# Minibinder variants against a UPF0033 domain-containing protein

The target is a UPF0033 domain-containing protein from Rhodospirillales.

Target sequence: MSENFLDATGLKCPIPVLRARKAMKPLAIGEILEIHATDPSAELDFKNFCETTGHELISFEEQADDILVMKIKKMT

Starting binder: SNLNRAYADLDRIIARQSAKERAEFDRLKKEVEKSDDLDRLGRRIVRLIKKVDPGAINAANFVRMQAKKRDREALIAVLDYLVN

Predicted starting complex, target first:
């Protein structure tokens, strides 16, 4: 379990990204936020989030029941 | 994308808003939680966004779309992001 976790399952655009933006603010550079989502657009949304913020999408994994698990590293 | 630009606009609003304007956003959030007139509240949110940053076109458009769709949760999420 990562120290920083966001359960965004059941939520749809724009809510998962907005909550991730808020969760990322207090993190130190190098800390990782783990995000779980079920919105099919989440992969694109979080790739775009990382591109615009400069944070790093370390991993993307699709688990059972269409749960997307993403880990994003604070870079700035 | 337009969503990424809207998010960037919101961050600029956070950086530029006064304490009074932040309180106005918080009052709008509370009204969105209670009111059925989301179209009118959406217009008020847009007006305040543009007051803080006239160039926040993508954030304003995003709010308009969510109000038209009557997406209360999205409007609350935007307002919560701006005030917290």
């Amino acid at each position: 379990m990562s120290e920083n976790f966001l359960d965004a399952t059941g939520l749809k655009c724009p809510i998962p990204v907005l909550r991730a933006r808020k969760a990322m603010k207090p993190l130190a550079i190098g800390e990782i936020l783990e995000i779980h989502a079920t919105d099919p657009s989440a992969e694109l949304d979080f790739k775009n989030f990382c591109e615009t913020t400069g944070h790093e999408l370390i991993s993307f994994e699709e688990q059972a029941d269409d749960i997307l698990v993403m880990k994003i590293k604070k870079m700035t | 994308s337009n969503l990424n630009r809207a998010y960037a606009d919101l961050d600029r609003i956070i950086a530029r808003q006064s304490a009074k304007e932040r309180a106005e956003f918080d009052r709008l959030k509370k009204e969105v939680e209670k009111s059925d007139d989301l179209d009118r509240l959406g217009r008020r949110i847009v007006r305040l966004i543009k007051k803080v940053d006239p160039g926040a076109i993508n954030a304003a458009n995003f709010v308009r779309m969510q109000a038209k769709k009557r997406d209360r949760e999205a409007l609350i999420a935007v307002l919560d992001y701006l005030v917290n």

All structures and binding effects here are computed, and would need experiments to confirm them.

Trial 1. Glu73Met in the binder is predicted to make no real difference to binding. The glutamate, on helix 5, only grazes the target's Ile15, and methionine likewise just brushes Ile15 and Arg19. A more hydrophobic side chain seems to gain little while it makes such light contact. The starting binder remains the best design so far.

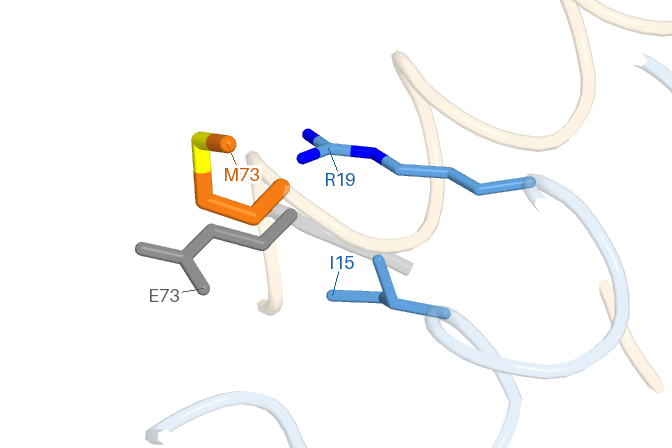
Glu73Met beside target Ile15 and Arg19, with the old side chain in gray, the new one in orange and target residues in blue. These views use one predicted model apiece and draw its polar contacts as dashes; the text goes by what most predictions agree on, which may be fewer bonds.

Trial 2. Introducing Ala77Ile + Tyr81Gln into the binder decreases its predicted affinity. On helix 5, Ala77 rests against target Ile15, while Tyr81 lies across target Leu18, Arg21, Lys22 and Lys25 and hydrogen-bonds to Arg21. The variant cannot be placed reliably on the target. Losing the broad aromatic ring could be responsible, as could crowding by the branched isoleucine. Neither swap is kept.

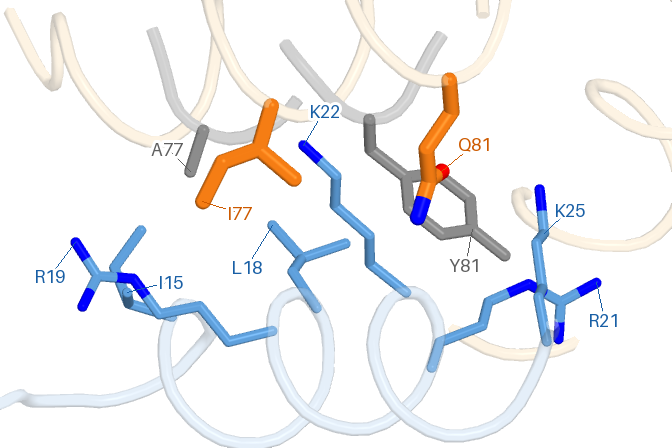
Ala77Ile + Tyr81Gln, with target Ile15, Leu18, Arg19, Arg21, Lys22 and Lys25.

Trial 3. Asp11Glu + Asp71Gln, when placed in the best design so far, shifts predicted binding unfavorably. Both aspartates form salt bridges, Asp11 from helix 1 to target Arg21 and Asp71 from a loop to target Lys12. Glutamate keeps the charge but moves it outward, and glutamine removes it. Either could disturb a charge pair, though the variant's position is too uncertain to tell, and the pair is dropped.

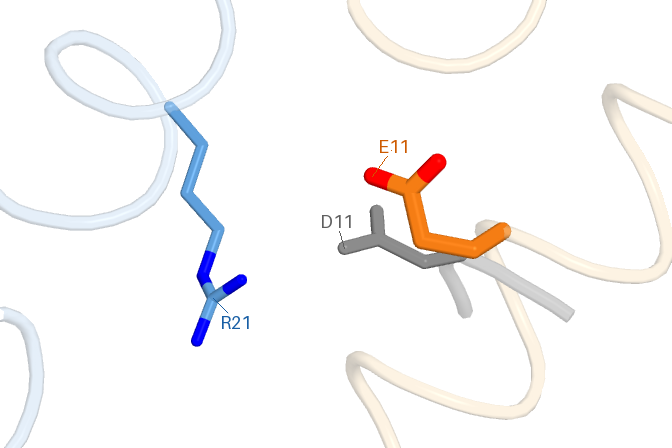
Asp11Glu next to target Arg21.

Trial 4. Introduce Ala8Val + Leu10Val and what you get is a decline in predicted binding. These helix 1 residues make only glancing contact, Ala8 with target Arg21 and Leu10 with target Leu18, and the variant has no dependable bound model. The contacts explain little here. Valine is a relatively poor helix former, so the cost may lie in the binder's own fold. The starting binder stays.

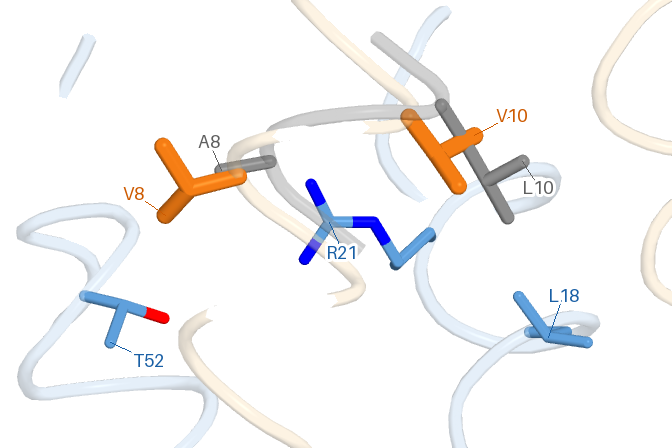
Ala8Val + Leu10Val, with target Leu18, Arg21 and Thr52.

Trial 5. Carrying Gln66Leu + Glu73Met, the binder is predicted to be stronger than the best design so far. Gln66 on helix 4 has no consistent target contact, whereas leucine just reaches target Pro14. Met73 now settles against target Ile15, as does the binder's Ala74. Since Glu73Met alone changes little in trial 1, the gain likely comes from Leu66 or from the two together, making the surface around Pro14 and Ile15 more hydrophobic. Both swaps are carried forward.

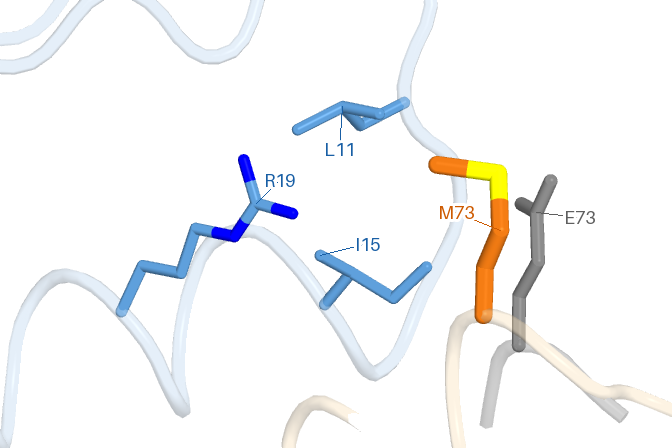
Glu73Met, with target Leu11, Ile15 and Arg19.

Trial 6. Against the target, the Ala74Leu + Asn84Asp variant is predicted to perform far worse than the best design so far. Ala74 on helix 5 nestles against target Pro14 and Ile15, and Asn84, at the binder's tail, leans on target Lys22. No credible bound arrangement emerges for the variant. Leucine may be too large for the alanine's space, but this trial cannot separate that from the new charge at 84. Both are discarded.

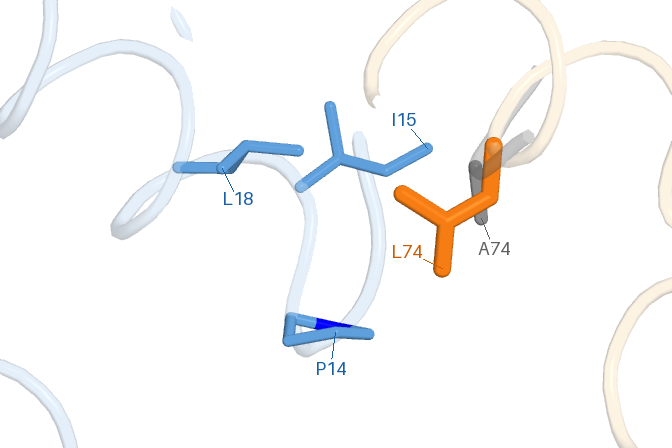
Ala74Leu, with target Pro14, Ile15 and Leu18.

Trial 7. Phe62Trp is expected to impair binding severely. Phe62 on helix 4 sits against target Pro14. Tryptophan keeps that contact and adds target Leu18, which the binder's Val78 now meets too. These contacts don't explain the loss, although the larger ring might strain the surrounding packing. Touching more of the target is no guarantee of a better design, and the swap is rejected.

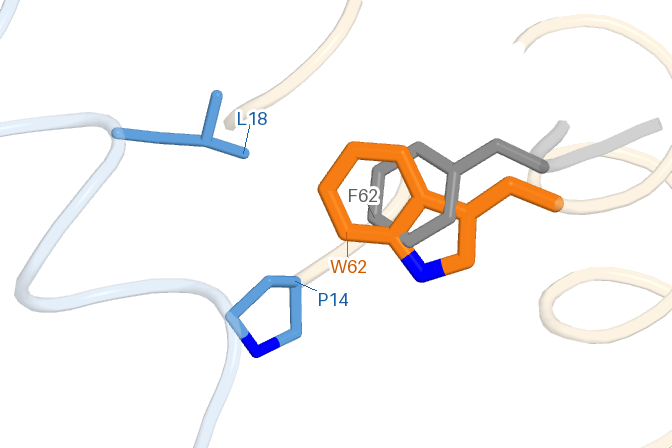
Phe62Trp beside target Pro14 and Leu18.

Trial 8. Introducing Leu3Tyr into the binder increases its computed affinity. Leu3, in the loop before helix 1, only skims target Cys13, while tyrosine lies against both Cys13 and Pro14. Aromatic rings often pair well with proline, and the broad face plausibly covers this target loop better. Tyr3 joins Leu66 and Met73 in the best design so far.

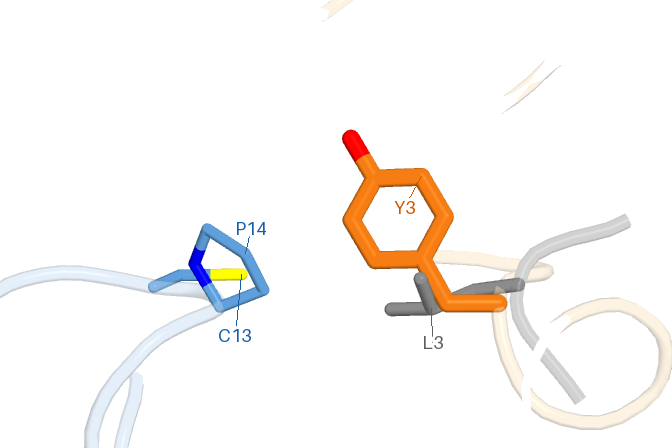
Leu3Tyr beside target Cys13 and Pro14.

Trial 9. Phe62Met, placed in the best design so far, shifts modelled binding favorably. Methionine holds the same contact with target Pro14 as phenylalanine. Elsewhere, the binder's Tyr7 regains a contact with Pro14 that it has in the starting design, and its Asn4 comes away from target Thr52. Taken with trial 7, this suggests that a slim, flexible side chain fits here better than a rigid ring. Met62 is kept.

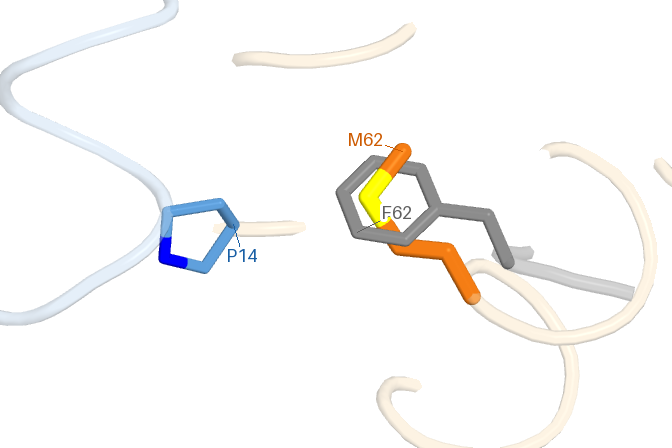
Phe62Met next to target Pro14.

Trial 10. Introduce Tyr3Ser and what you get is a predicted decline in binding. The short serine loses target Pro14 and keeps only a faint contact with Cys13. It still offers a hydroxyl group, so the result supports the idea that tyrosine's ring and reach are what count at this loop position. Tyr3 stays.

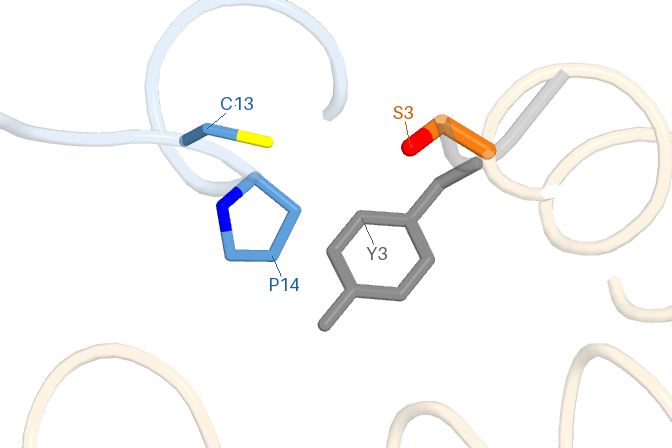
Tyr3Ser beside target Cys13 and Pro14.

Trial 11. With Asp11Gln + Met62Phe, the binder is expected to be much weaker than the best design so far. Neutral glutamine cannot reproduce Asp11's salt bridge to target Arg21, and phenylalanine undoes the gain beside target Pro14 from trial 9. The variant has no trustworthy placement. The reversal likely costs something and the lost charge may add to it, but Asp11Gln is not tested alone. Neither is adopted.

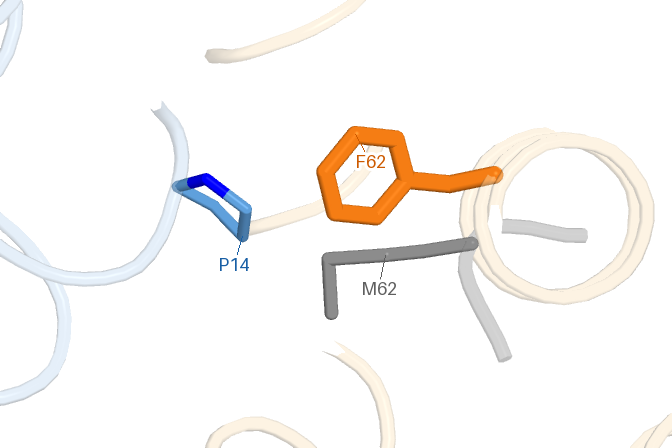
Met62Phe next to target Pro14.

Trial 12. The Asn4Leu + Leu66Phe variant is predicted to perform worse against the target than the best design so far. On helix 1, Leu4 keeps the asparagine's contact with target Asn48 and adds Thr52. Leu66 by now rests firmly on target Pro14, and so does Phe66, but the binder's Met62 and Ala74 both lose their hold on that proline. The ring may be displacing its neighbors, though a cost from Leu4 can't be excluded. The pair is set aside.

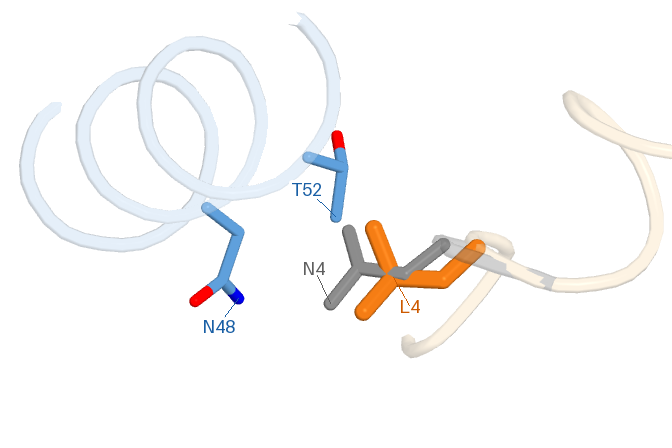
Asn4Leu, with target Asn48 and Thr52.

Trial 13. Ala74Ile + Tyr81Ala impairs predicted binding by a wide margin. One swap puts a branched side chain where Ala74 fits closely against target Pro14 and Ile15. The other strips away the ring spanning target Leu18, Arg21, Lys22 and Lys25, along with its hydrogen-bonding hydroxyl. The modelled complex is too uncertain to read, and either crowding or lost surface could account for the result. Both original residues stay.

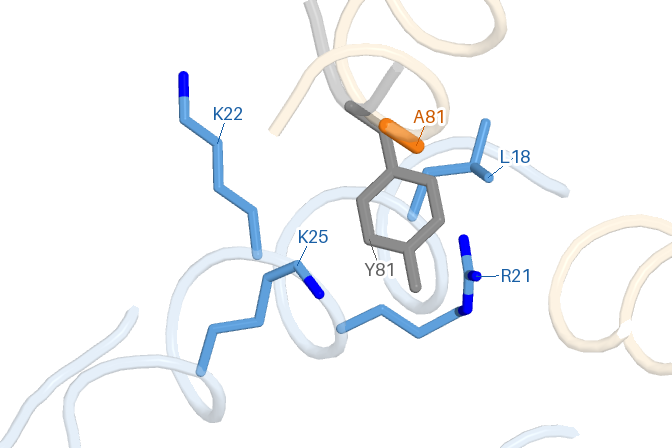
Tyr81Ala, with target Leu18, Arg21, Lys22 and Lys25.

Trial 14. Introducing Ala77Phe lowers the binder's predicted affinity. At this stage Ala77 touches both Ile15 and Leu18 of the target. Phenylalanine keeps Ile15 but trades Leu18 for Arg19, and the binder's Asp80 no longer packs against target Lys22. A small residue here probably lets helix 5 lie closer to the target helix, and alanine is retained.

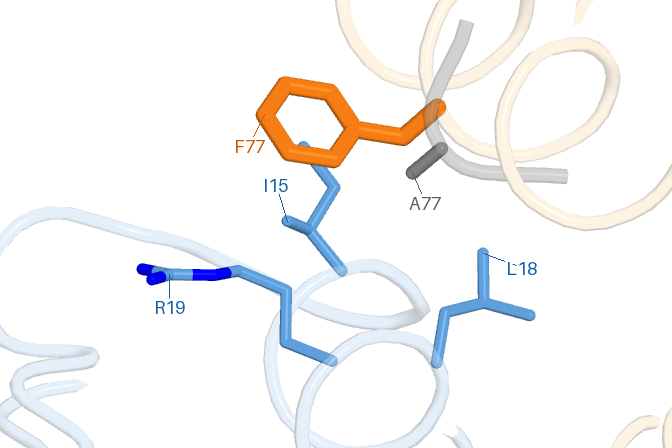
Ala77Phe, with target Ile15, Leu18 and Arg19.

Trial 15. Val78Ser + Asp80Leu, when placed in the best design so far, shifts computed binding unfavorably. Val78 presses on target Leu18, which serine hardly reaches. Asp80 forms a salt bridge with target Lys22, while leucine finds no lasting partner. The binder's Ala77 also loses Leu18, although its Asn4 picks up target Thr52. Each of these helix 5 swaps removes a chemical match, so both may contribute, and neither is kept.

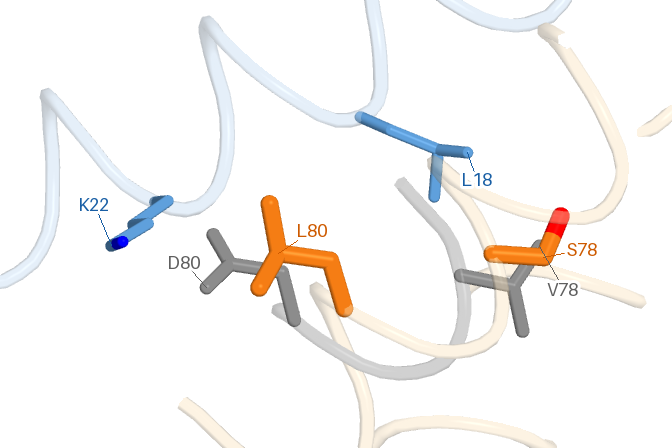
Val78Ser + Asp80Leu beside target Leu18 and Lys22.

Trial 16. Introduce Asn4Ser and what you get is essentially no shift in predicted binding. Asn4 lies against target Asn48, whereas serine makes only light contact with Asn48 and Thr52. That packing appears to contribute little, since it can be loosened at no clear cost. With nothing gained, Asn4 remains.

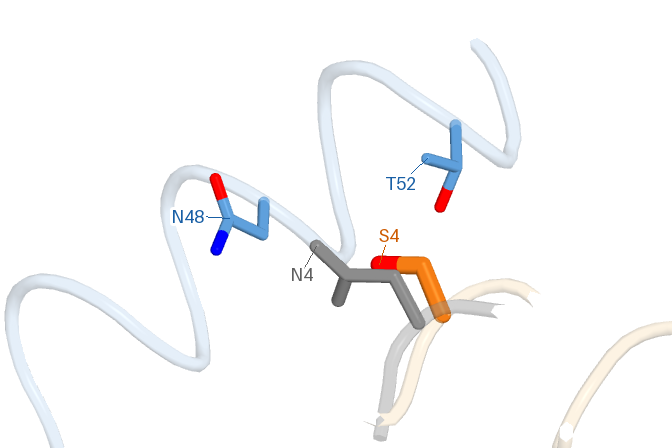
Asn4Ser, with target Asn48 and Thr52.

Trial 17. Carrying Ala74Leu alone, the binder is predicted to be far weaker than the best design so far. Alanine's methyl group tucks against target Pro14 and Ile15, and with leucine there the binder finds no convincing position on the target. The likely reason is a lack of room. This swap could therefore be enough to explain trial 6, and the same reasoning fits the isoleucine in trial 13. Ala74 stays.

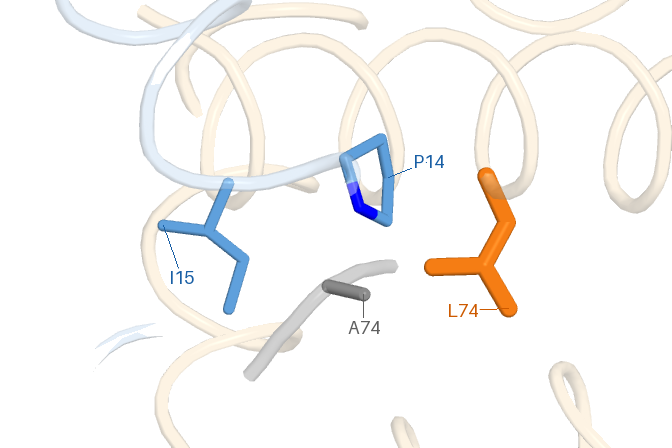
Ala74Leu, with the variant laid onto the earlier design's pose beside target Pro14 and Ile15.

Trial 18. Against the target, the Tyr7Gln variant is expected to perform much worse than the best design so far. From helix 1, Tyr7 covers target Pro14, Val17, Leu18 and Arg21. The variant's own contacts can't be established, but a narrower, polar glutamine is presumably a poor substitute for a ring on this largely hydrophobic patch. Tyr7 is retained.

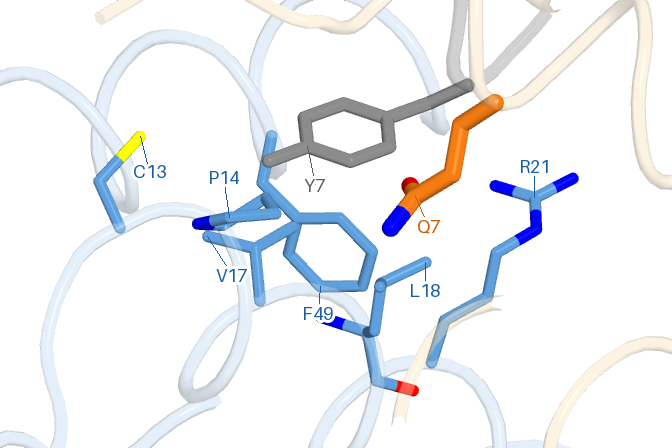
Tyr7Gln, with target Cys13, Pro14, Val17, Leu18, Arg21 and Phe49.

The best design overall is the one from trial 9, which carries Leu3Tyr + Phe62Met + Gln66Leu + Glu73Met. It is predicted to bind far better than the starting binder, and its interface is modelled with confidence.

Final binder: SNYNRAYADLDRIIARQSAKERAEFDRLKKEVEKSDDLDRLGRRIVRLIKKVDPGAINAANMVRMLAKKRDRMALIAVLDYLVN

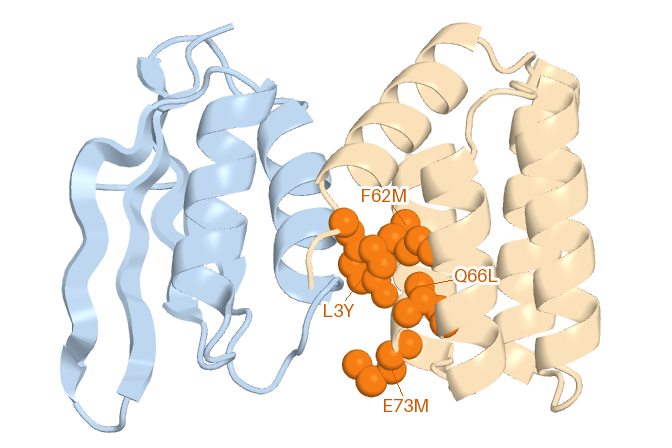
The whole final complex, with the target in pale blue, the binder in pale orange and the side chains that differ from the start as orange spheres.

What the predictions favor against this target is close hydrophobic cover of its Pro14, Ile15 and Leu18. The proline is surrounded by the binder's Tyr3, Tyr7, Met62, Leu66 and Ala74. Single swaps support a tyrosine ring at binder positions 3 and 7, a flexible methionine at 62, and a small alanine at 74 and 77. Leu66 and Met73 are supported as a pair, while position 4 accepts serine about as well as asparagine.

Along the target helix, the favored design sets binder Val78 against Leu18 and lays binder Tyr81 across Leu18, Arg21, Lys22 and Lys25. Its acidic Asp11 and Asp80 pair with target Arg21 and Lys22, respectively. These all look worth keeping, though each is changed only alongside another swap.

The predictions argue most clearly against extra bulk at binder positions 74 and 77, tryptophan at 62, and smaller polar residues in place of Tyr3 or Tyr7. With less certainty, they also disfavor phenylalanine at 66, valines at 8 and 10, removing the ring at 81, and neutralizing the acids that face the target's basic residues.